# Mutating a nanobody against a VapC family toxin

The target was a type II toxin-antitoxin system VapC family toxin from a Candidatus Pacearchaeota archaeon.

Target sequence: MEDSVCLDTDILIDLLRNKQEVVKWINENQEKVTLATTIINVFELYCGIYNYEFPEKKIEAVEELLSTLIILDLSLDIVQNASKEYGKLRKEGQLIGNEDLLIGATAFSAGFVLKTNNKKHFERIKGLKLI

Starting nanobody, numbered sequentially along the chain: QVQLVESGGGLVQPGGSLRLSCVDSRSLEGAAQMNWYRQAPGKERELVAALLVINIKKYADSVKGRFTISRDNAKNTVYLQMRDLKPEDTAVYYCNLFYFDEDEDEPWGQGTQVTVSS

Computed backbone of the complex, before any changes:
Amino acid sequence: MEDSVCLDTDILIDLLRNKQEVVKWINENQEKVTLATTIINVFELYCGIYNYEFPEKKIEAVEELLSTLIILDLSLDIVQNASKEYGKLRKEGQLIGNEDLLIGATAFSAGFVLKTNNKKHFERIKGLKLI
Amino acid sequence: QVQLVESGGGLVQPGGSLRLSCVDSRSLEGAAQMNWYRQAPGKERELVAALLVINIKKYADSVKGRFTISRDNAKNTVYLQMRDLKPEDTAVYYCNLFYFDEDEDEPWGQGTQVTVSS
């Protein structure tokens, strides 16, 4: 088992929905591994929540979840590395979404494996480990 | 139509124990937060215990160490195990669930009476 795991947005949403498979995984691993998400994943969560008429309780649930995680920040070095990867993937005809690229670059830079249900896009980022 | 049913209350002596149950007609899957509140006569309803995302548990200071919240997903049941009961725990106890994808608050159930008297 990897020691440092970054949770993608879809995994965070599964936890907020109390999906048994994902909650079980967290409960079995949270004492063994360092759990994180990226600031870009946080942005995506809040974007989804502000589509609701009454987001206040959803915001509280997100805050409780985030309080248990390290939040990996974006930096100039991460942005520059993500931009190099963008250029490489563009030349290869393999572009992925900008948010996914930034998420992947942030997790990679911090030495985290990425837990996601969207492995097809993230596998295009060379060197990023997925689970 | 009642969606939540609380049960397990009763009359108990100080120092006694009770286990409250809350059964919802819906699956607990999807519930981001599961709460127990209580309301004593003439007082406001107050949060006693909460089961939050990834099984984080929170308790009011007055019950910490004495009450334990838990759930059984197979039975769609939330429990409040109360130990070392005191007269000040006398109240009607209510459960309340928050489902992440829903925009409206859940209506309150009838509650279950807990009375602690010597």

None of these binders was made or assayed; structures and binding effects alike were computed.

## F98→L

The binder's F98, in CDR3, lay against target K57 and K58. With leucine in its place, the starting sequence was predicted to be matched as a binder, and it remained the parent. L98 kept only the K57 contact, suggesting that packing against K58 from here was dispensable.

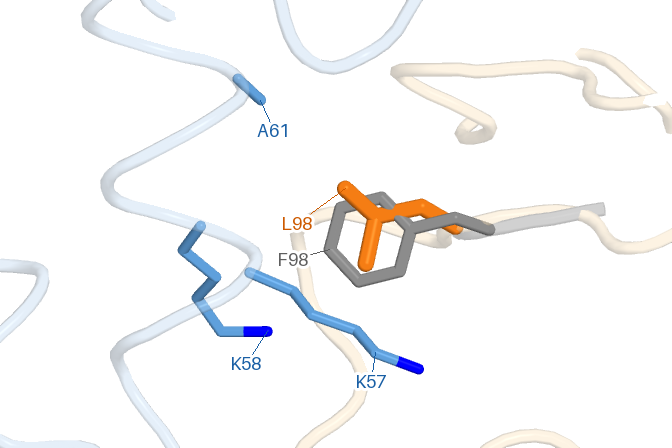
F98→L beside target K57, K58 and A61, with the old side chain gray, the new one orange and target residues blue. Throughout, dashed lines are the polar contacts of just the one model drawn; the text follows the consensus of the predictions, so the two can differ.

## L52→K/F100→W

In CDR2, L52 touched target E64, while F100 in CDR3 sat among target L16, I49 and K58. According to the structural model, the pair increased binding, and both were carried forward. K52 formed a salt bridge with target E60, and W100 added target R17 and V62 to the old ring's contacts. Either charge complementarity or the larger ring could have been responsible.

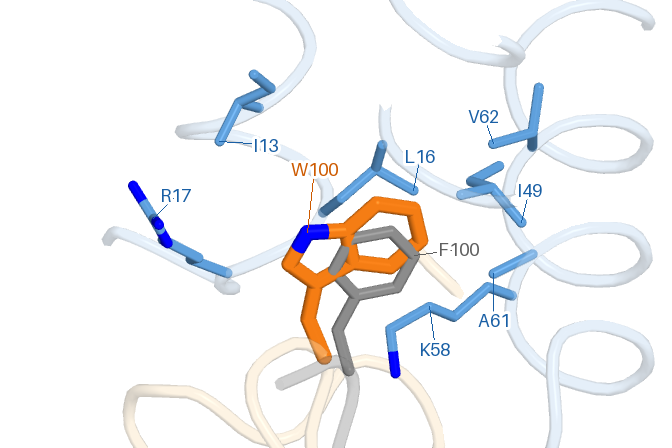
F100→W among target L16, R17, I49, K58 and V62.

## A31→V/A32→T

These CDR1 alanines only grazed the target, A31 at R17 and N18, A32 at L16 and A61. By the model's reckoning, the variant bound more strongly, and it became the parent sequence. V31 stayed peripheral, but T32 packed against target L16 and hydrogen-bonded to its backbone. Threonine's methyl and hydroxyl plausibly suited that double role, although neither mutation was tried alone.

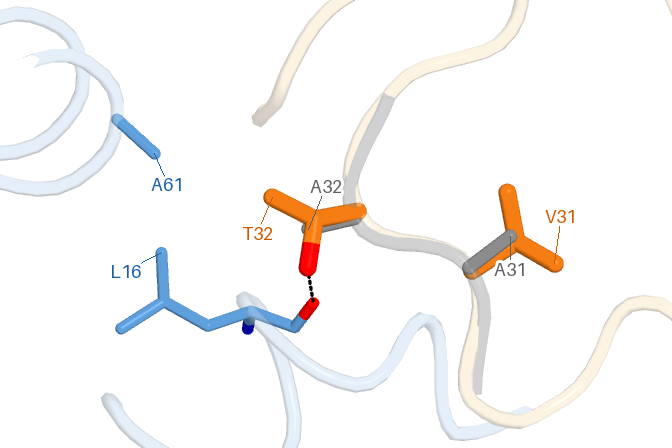
A31→V/A32→T near target L16 and A61.

## I56→V/W100→H

I56 in CDR2 rested on target E64 and T68, and W100 spanned target L16, R17, I49, K58 and V62. Set against this variant, the parent sequence was predicted to be much the better binder. V56 made no steady contact, and H100 packed only against target L16 and R17. Both smaller side chains probably left too much surface uncovered.

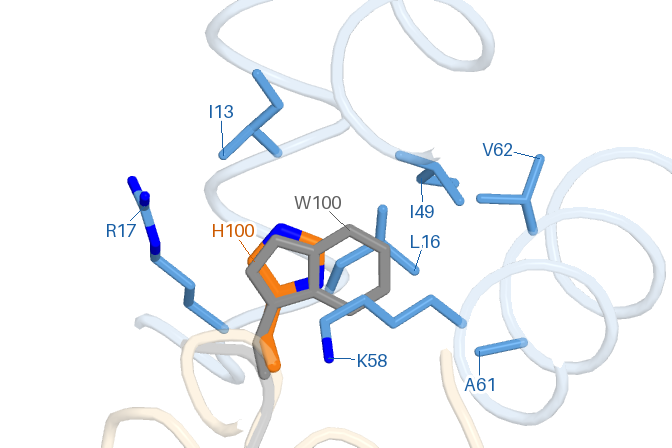
W100→H among target L16, R17, I49, K58 and V62.

## V53→D

V53 in CDR2 nestled against target L15, L16 and L65. In the structural model, aspartate sharply decreased binding and was discarded. D53 retained only the L16 contact, and desolvating a carboxylate among leucines was probably costly.

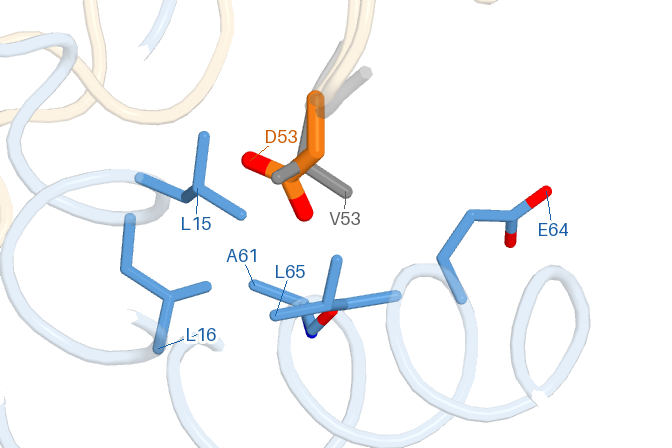
V53→D facing target L15, L16 and L65.

## Q33→R

Q33 in CDR1 scarcely reached target E64. The model rated the arginine variant about as good a binder as the parent sequence, which was retained. R33 formed salt bridges with target E60 and E64, but the binder's E29 and T32 each lost an interaction, perhaps offsetting the gain.

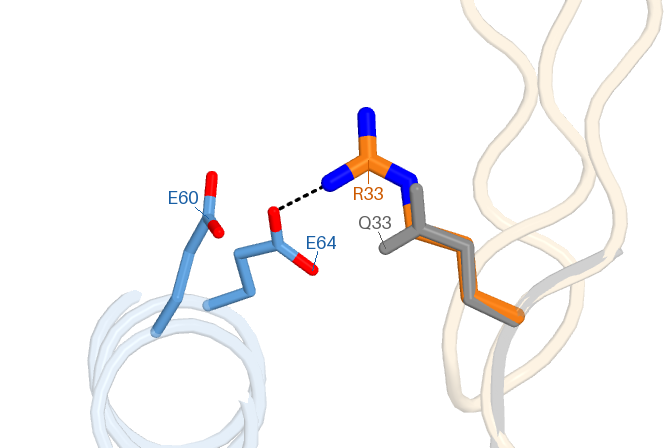
Q33→R beside target E60 and E64.

## W100→D

Besides covering the patch around target L16, I49 and V62, the binder's W100 made a backbone hydrogen bond to target K58. With aspartate substituted, the prediction left the parent sequence by far the stronger binder. The variant could not be placed reliably on the target. A short, charged side chain presumably could not replace the indole's broad nonpolar face.

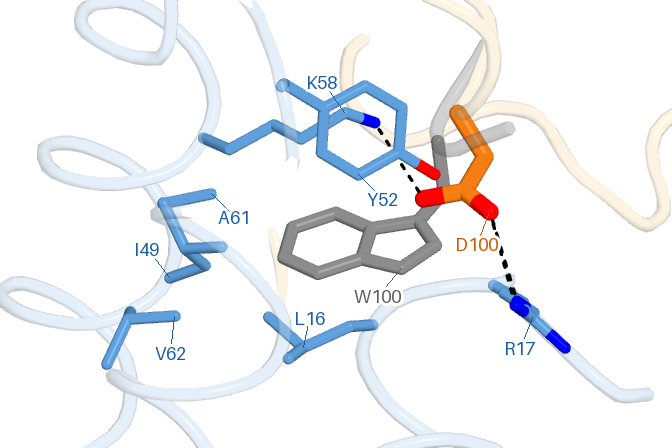
W100→D with target L16, R17, I49, K58 and V62.

## L28→Y

L28 in CDR1 hydrogen-bonded to target N18 through its backbone. According to the model, tyrosine left binding essentially unaffected, and it was not kept. Y28 made the same bond, as one might expect of a main-chain interaction.

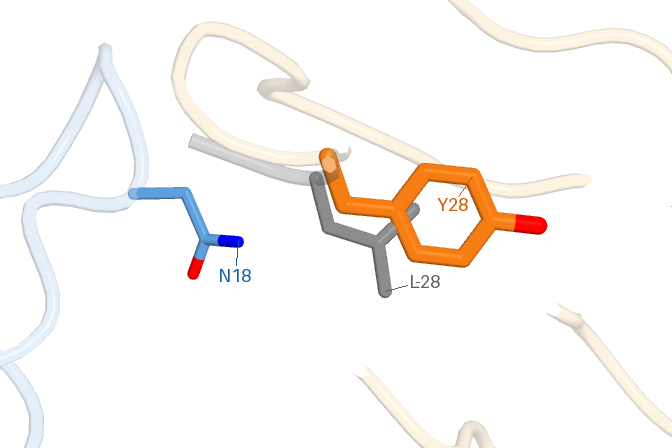
L28→Y near target N18.

## E29→T

E29 in CDR1 leaned on target K19 and hydrogen-bonded to the backbone of target Q20. By the model's estimate, the variant bound about as well as the parent sequence, which stayed. T29 merely brushed target R17 through Q20, so the glutamate's contacts had apparently contributed little.

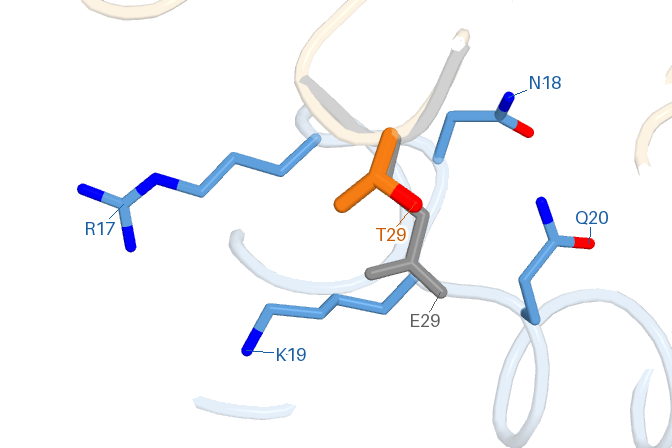
E29→T alongside target R17, N18, K19 and Q20.

## T32→E/D103→S

The binder's T32 engaged target L16, while D103 in CDR3 lay against target Y52 and E53 and hydrogen-bonded to the backbone of target E53 and F54. Had these mutations been adopted, predicted binding would have fallen far below that of the parent sequence. E32 hardly met the target, and S103 had no lasting contact. The lost hydrogen bonds and packing probably outweighed any relief of repulsion from target E53, though each mutation's share was unclear.

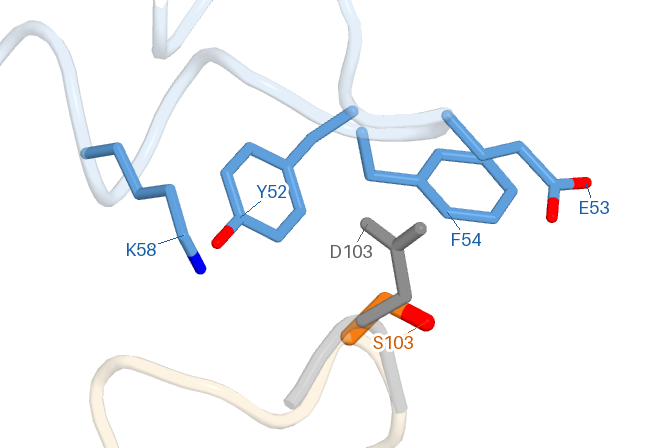
D103→S near target Y52, E53, F54 and K58.

## I54→L/F98→G

I54 in CDR2 contacted target L15 and L65, and the binder's F98 met target K57 and K58. The structural model indicated that the pair decreased binding, and it was dropped. L54 added packing with target I26 and a backbone hydrogen bond to target Q30, whereas G98 lost touch. Glycine may have both removed packing and loosened CDR3, but its effect was not isolated.

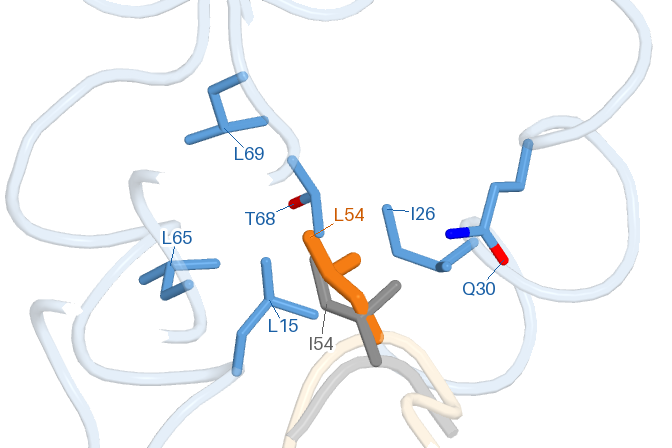
I54→L among target L15, I26, Q30 and L65.

## V53→H

The binder's V53 still sat against target L15, L16 and L65. By the model's reckoning, the histidine variant was a weaker binder, so the parent sequence stood. H53 left L15 and L16 to lie along target A61, E64 and L65, hydrogen-bonding to the A61 backbone. Like aspartate, this more polar residue seemed ill suited to the leucine cluster.

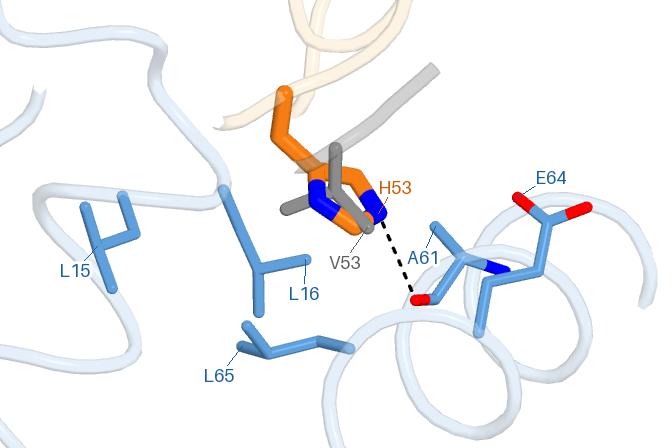
V53→H with target L15, L16, A61, E64 and L65.

## I54→F/N55→L

In CDR2, I54 touched target L15 and L65, and N55 hydrogen-bonded to target N27. With both replaced, the parent sequence remained the better predicted binder. F54 reached further, to target I26, L35 and T68, and L55 traded the hydrogen bond for packing against target V23 and N27. The broader contact did not explain the decline; crowding or the missing bond might.

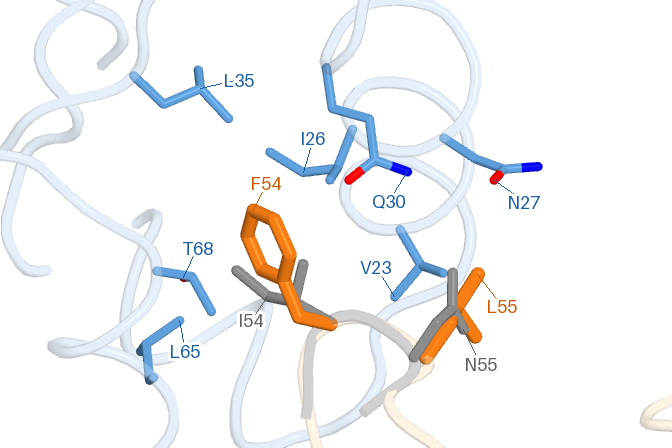
I54→F/N55→L beside target V23, I26, N27, L35, L65 and T68.

## V53→N/W100→R

The binder's V53 and W100 covered adjoining nonpolar patches that shared target L16. According to the structural model, the mutations greatly decreased binding, and neither was kept. No dependable binding geometry emerged, consistent with the earlier penalties for polar residues at each position.

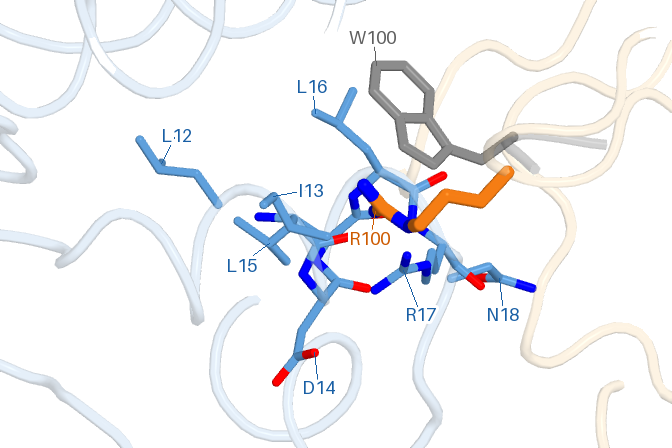
W100→R, superimposed on the parent's pose, near target residues L12 through N18.

## E102→Y

E102 in CDR3 made a backbone hydrogen bond to target K58. As modelled, the tyrosine variant was about as good a binder as the parent sequence and did not replace it. Y102 preserved the bond, suggesting that the side chain mattered little.

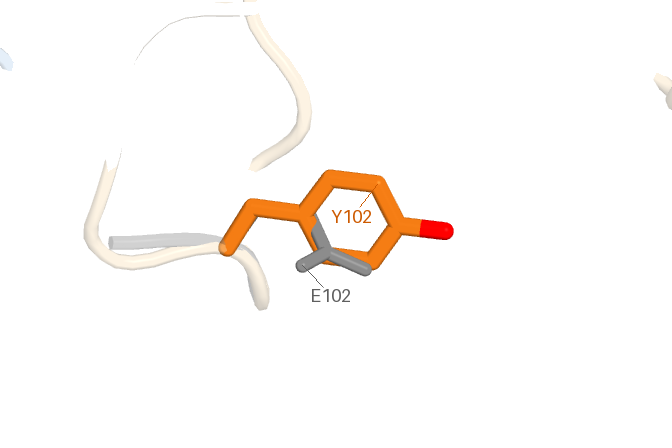
E102→Y, with no target residue near enough to be drawn.

## I56→R

The binder's I56 lay across target E64 and T68. With arginine there, the parent sequence was predicted to be outperformed, and the mutation was carried forward. R56 kept both contacts and added a salt bridge to E64. Its aliphatic stem probably stood in for isoleucine while its charged tip complemented the acidic helix.

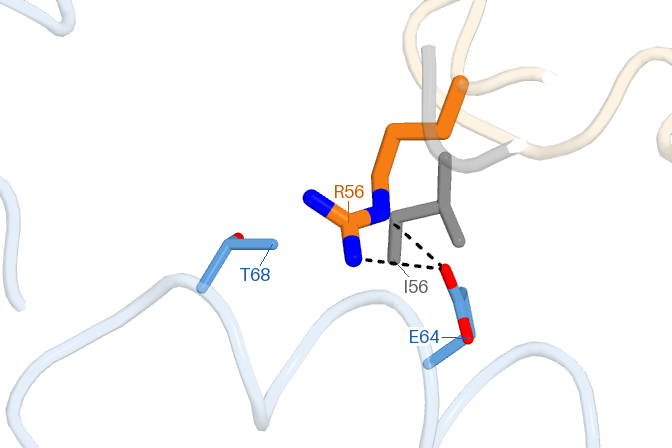
I56→R beside target E64 and T68.

## F98→W

The binder's F98 still rested on target K57 and K58. According to the structural model, tryptophan increased binding, and it was kept. W98 packed against target K57 and E60. Since leucine had merely matched phenylalanine, the benefit may have come from the indole's wider reach across this helix.

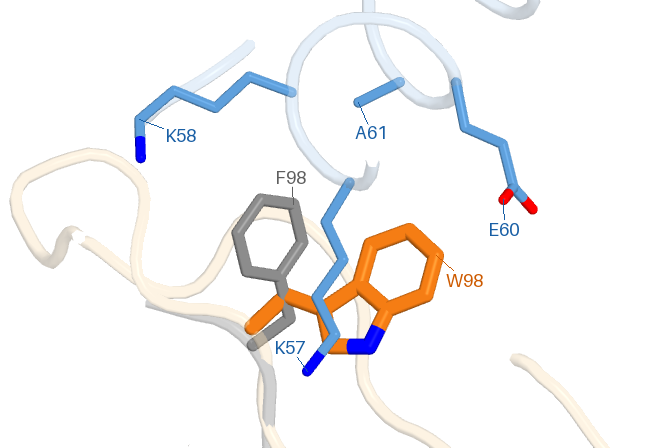
F98→W near target K57, K58, E60 and A61.

## L52→K/F100→W/A31→V/A32→T/I56→R/F98→W together

The best design combined these mutations and was predicted to bind far better than the starting nanobody, with a confidently modelled interface.

Final sequence: QVQLVESGGGLVQPGGSLRLSCVDSRSLEGVTQMNWYRQAPGKERELVAALKVINRKKYADSVKGRFTISRDNAKNTVYLQMRDLKPEDTAVYYCNLWYWDEDEDEPWGQGTQVTVSS

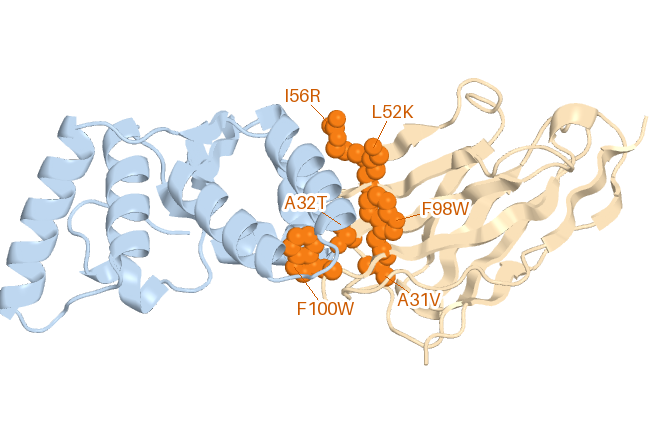
The final complex, with the target pale blue, the binder pale orange and side chains that differ from the start as orange spheres.

The predictions favored a nonpolar core around target L16: tryptophan at binder position 100, reaching target I49 and V62, and a compact valine at 53 against the target's leucines. Around that core they favored tryptophan at 98 and arginine at 56, the latter both packing and pairing with target E64. The binder's K52, also paired with E64 in the final complex, and T32, bonded to the target's L16 backbone, fitted too, though each arrived with another mutation.

They also favored leaving the binder's I54, N55 and D103 alone, the last two hydrogen-bonding to target N27 and the target's E53–F54 backbone respectively, although that evidence came from double mutants. Binder positions 28, 29, 33 and 102 tolerated the substitutions tried, and extra salt bridges or contacts did not guarantee a gain. Above all, the predictions argued against charged or polar replacements at binder positions 53 and 100.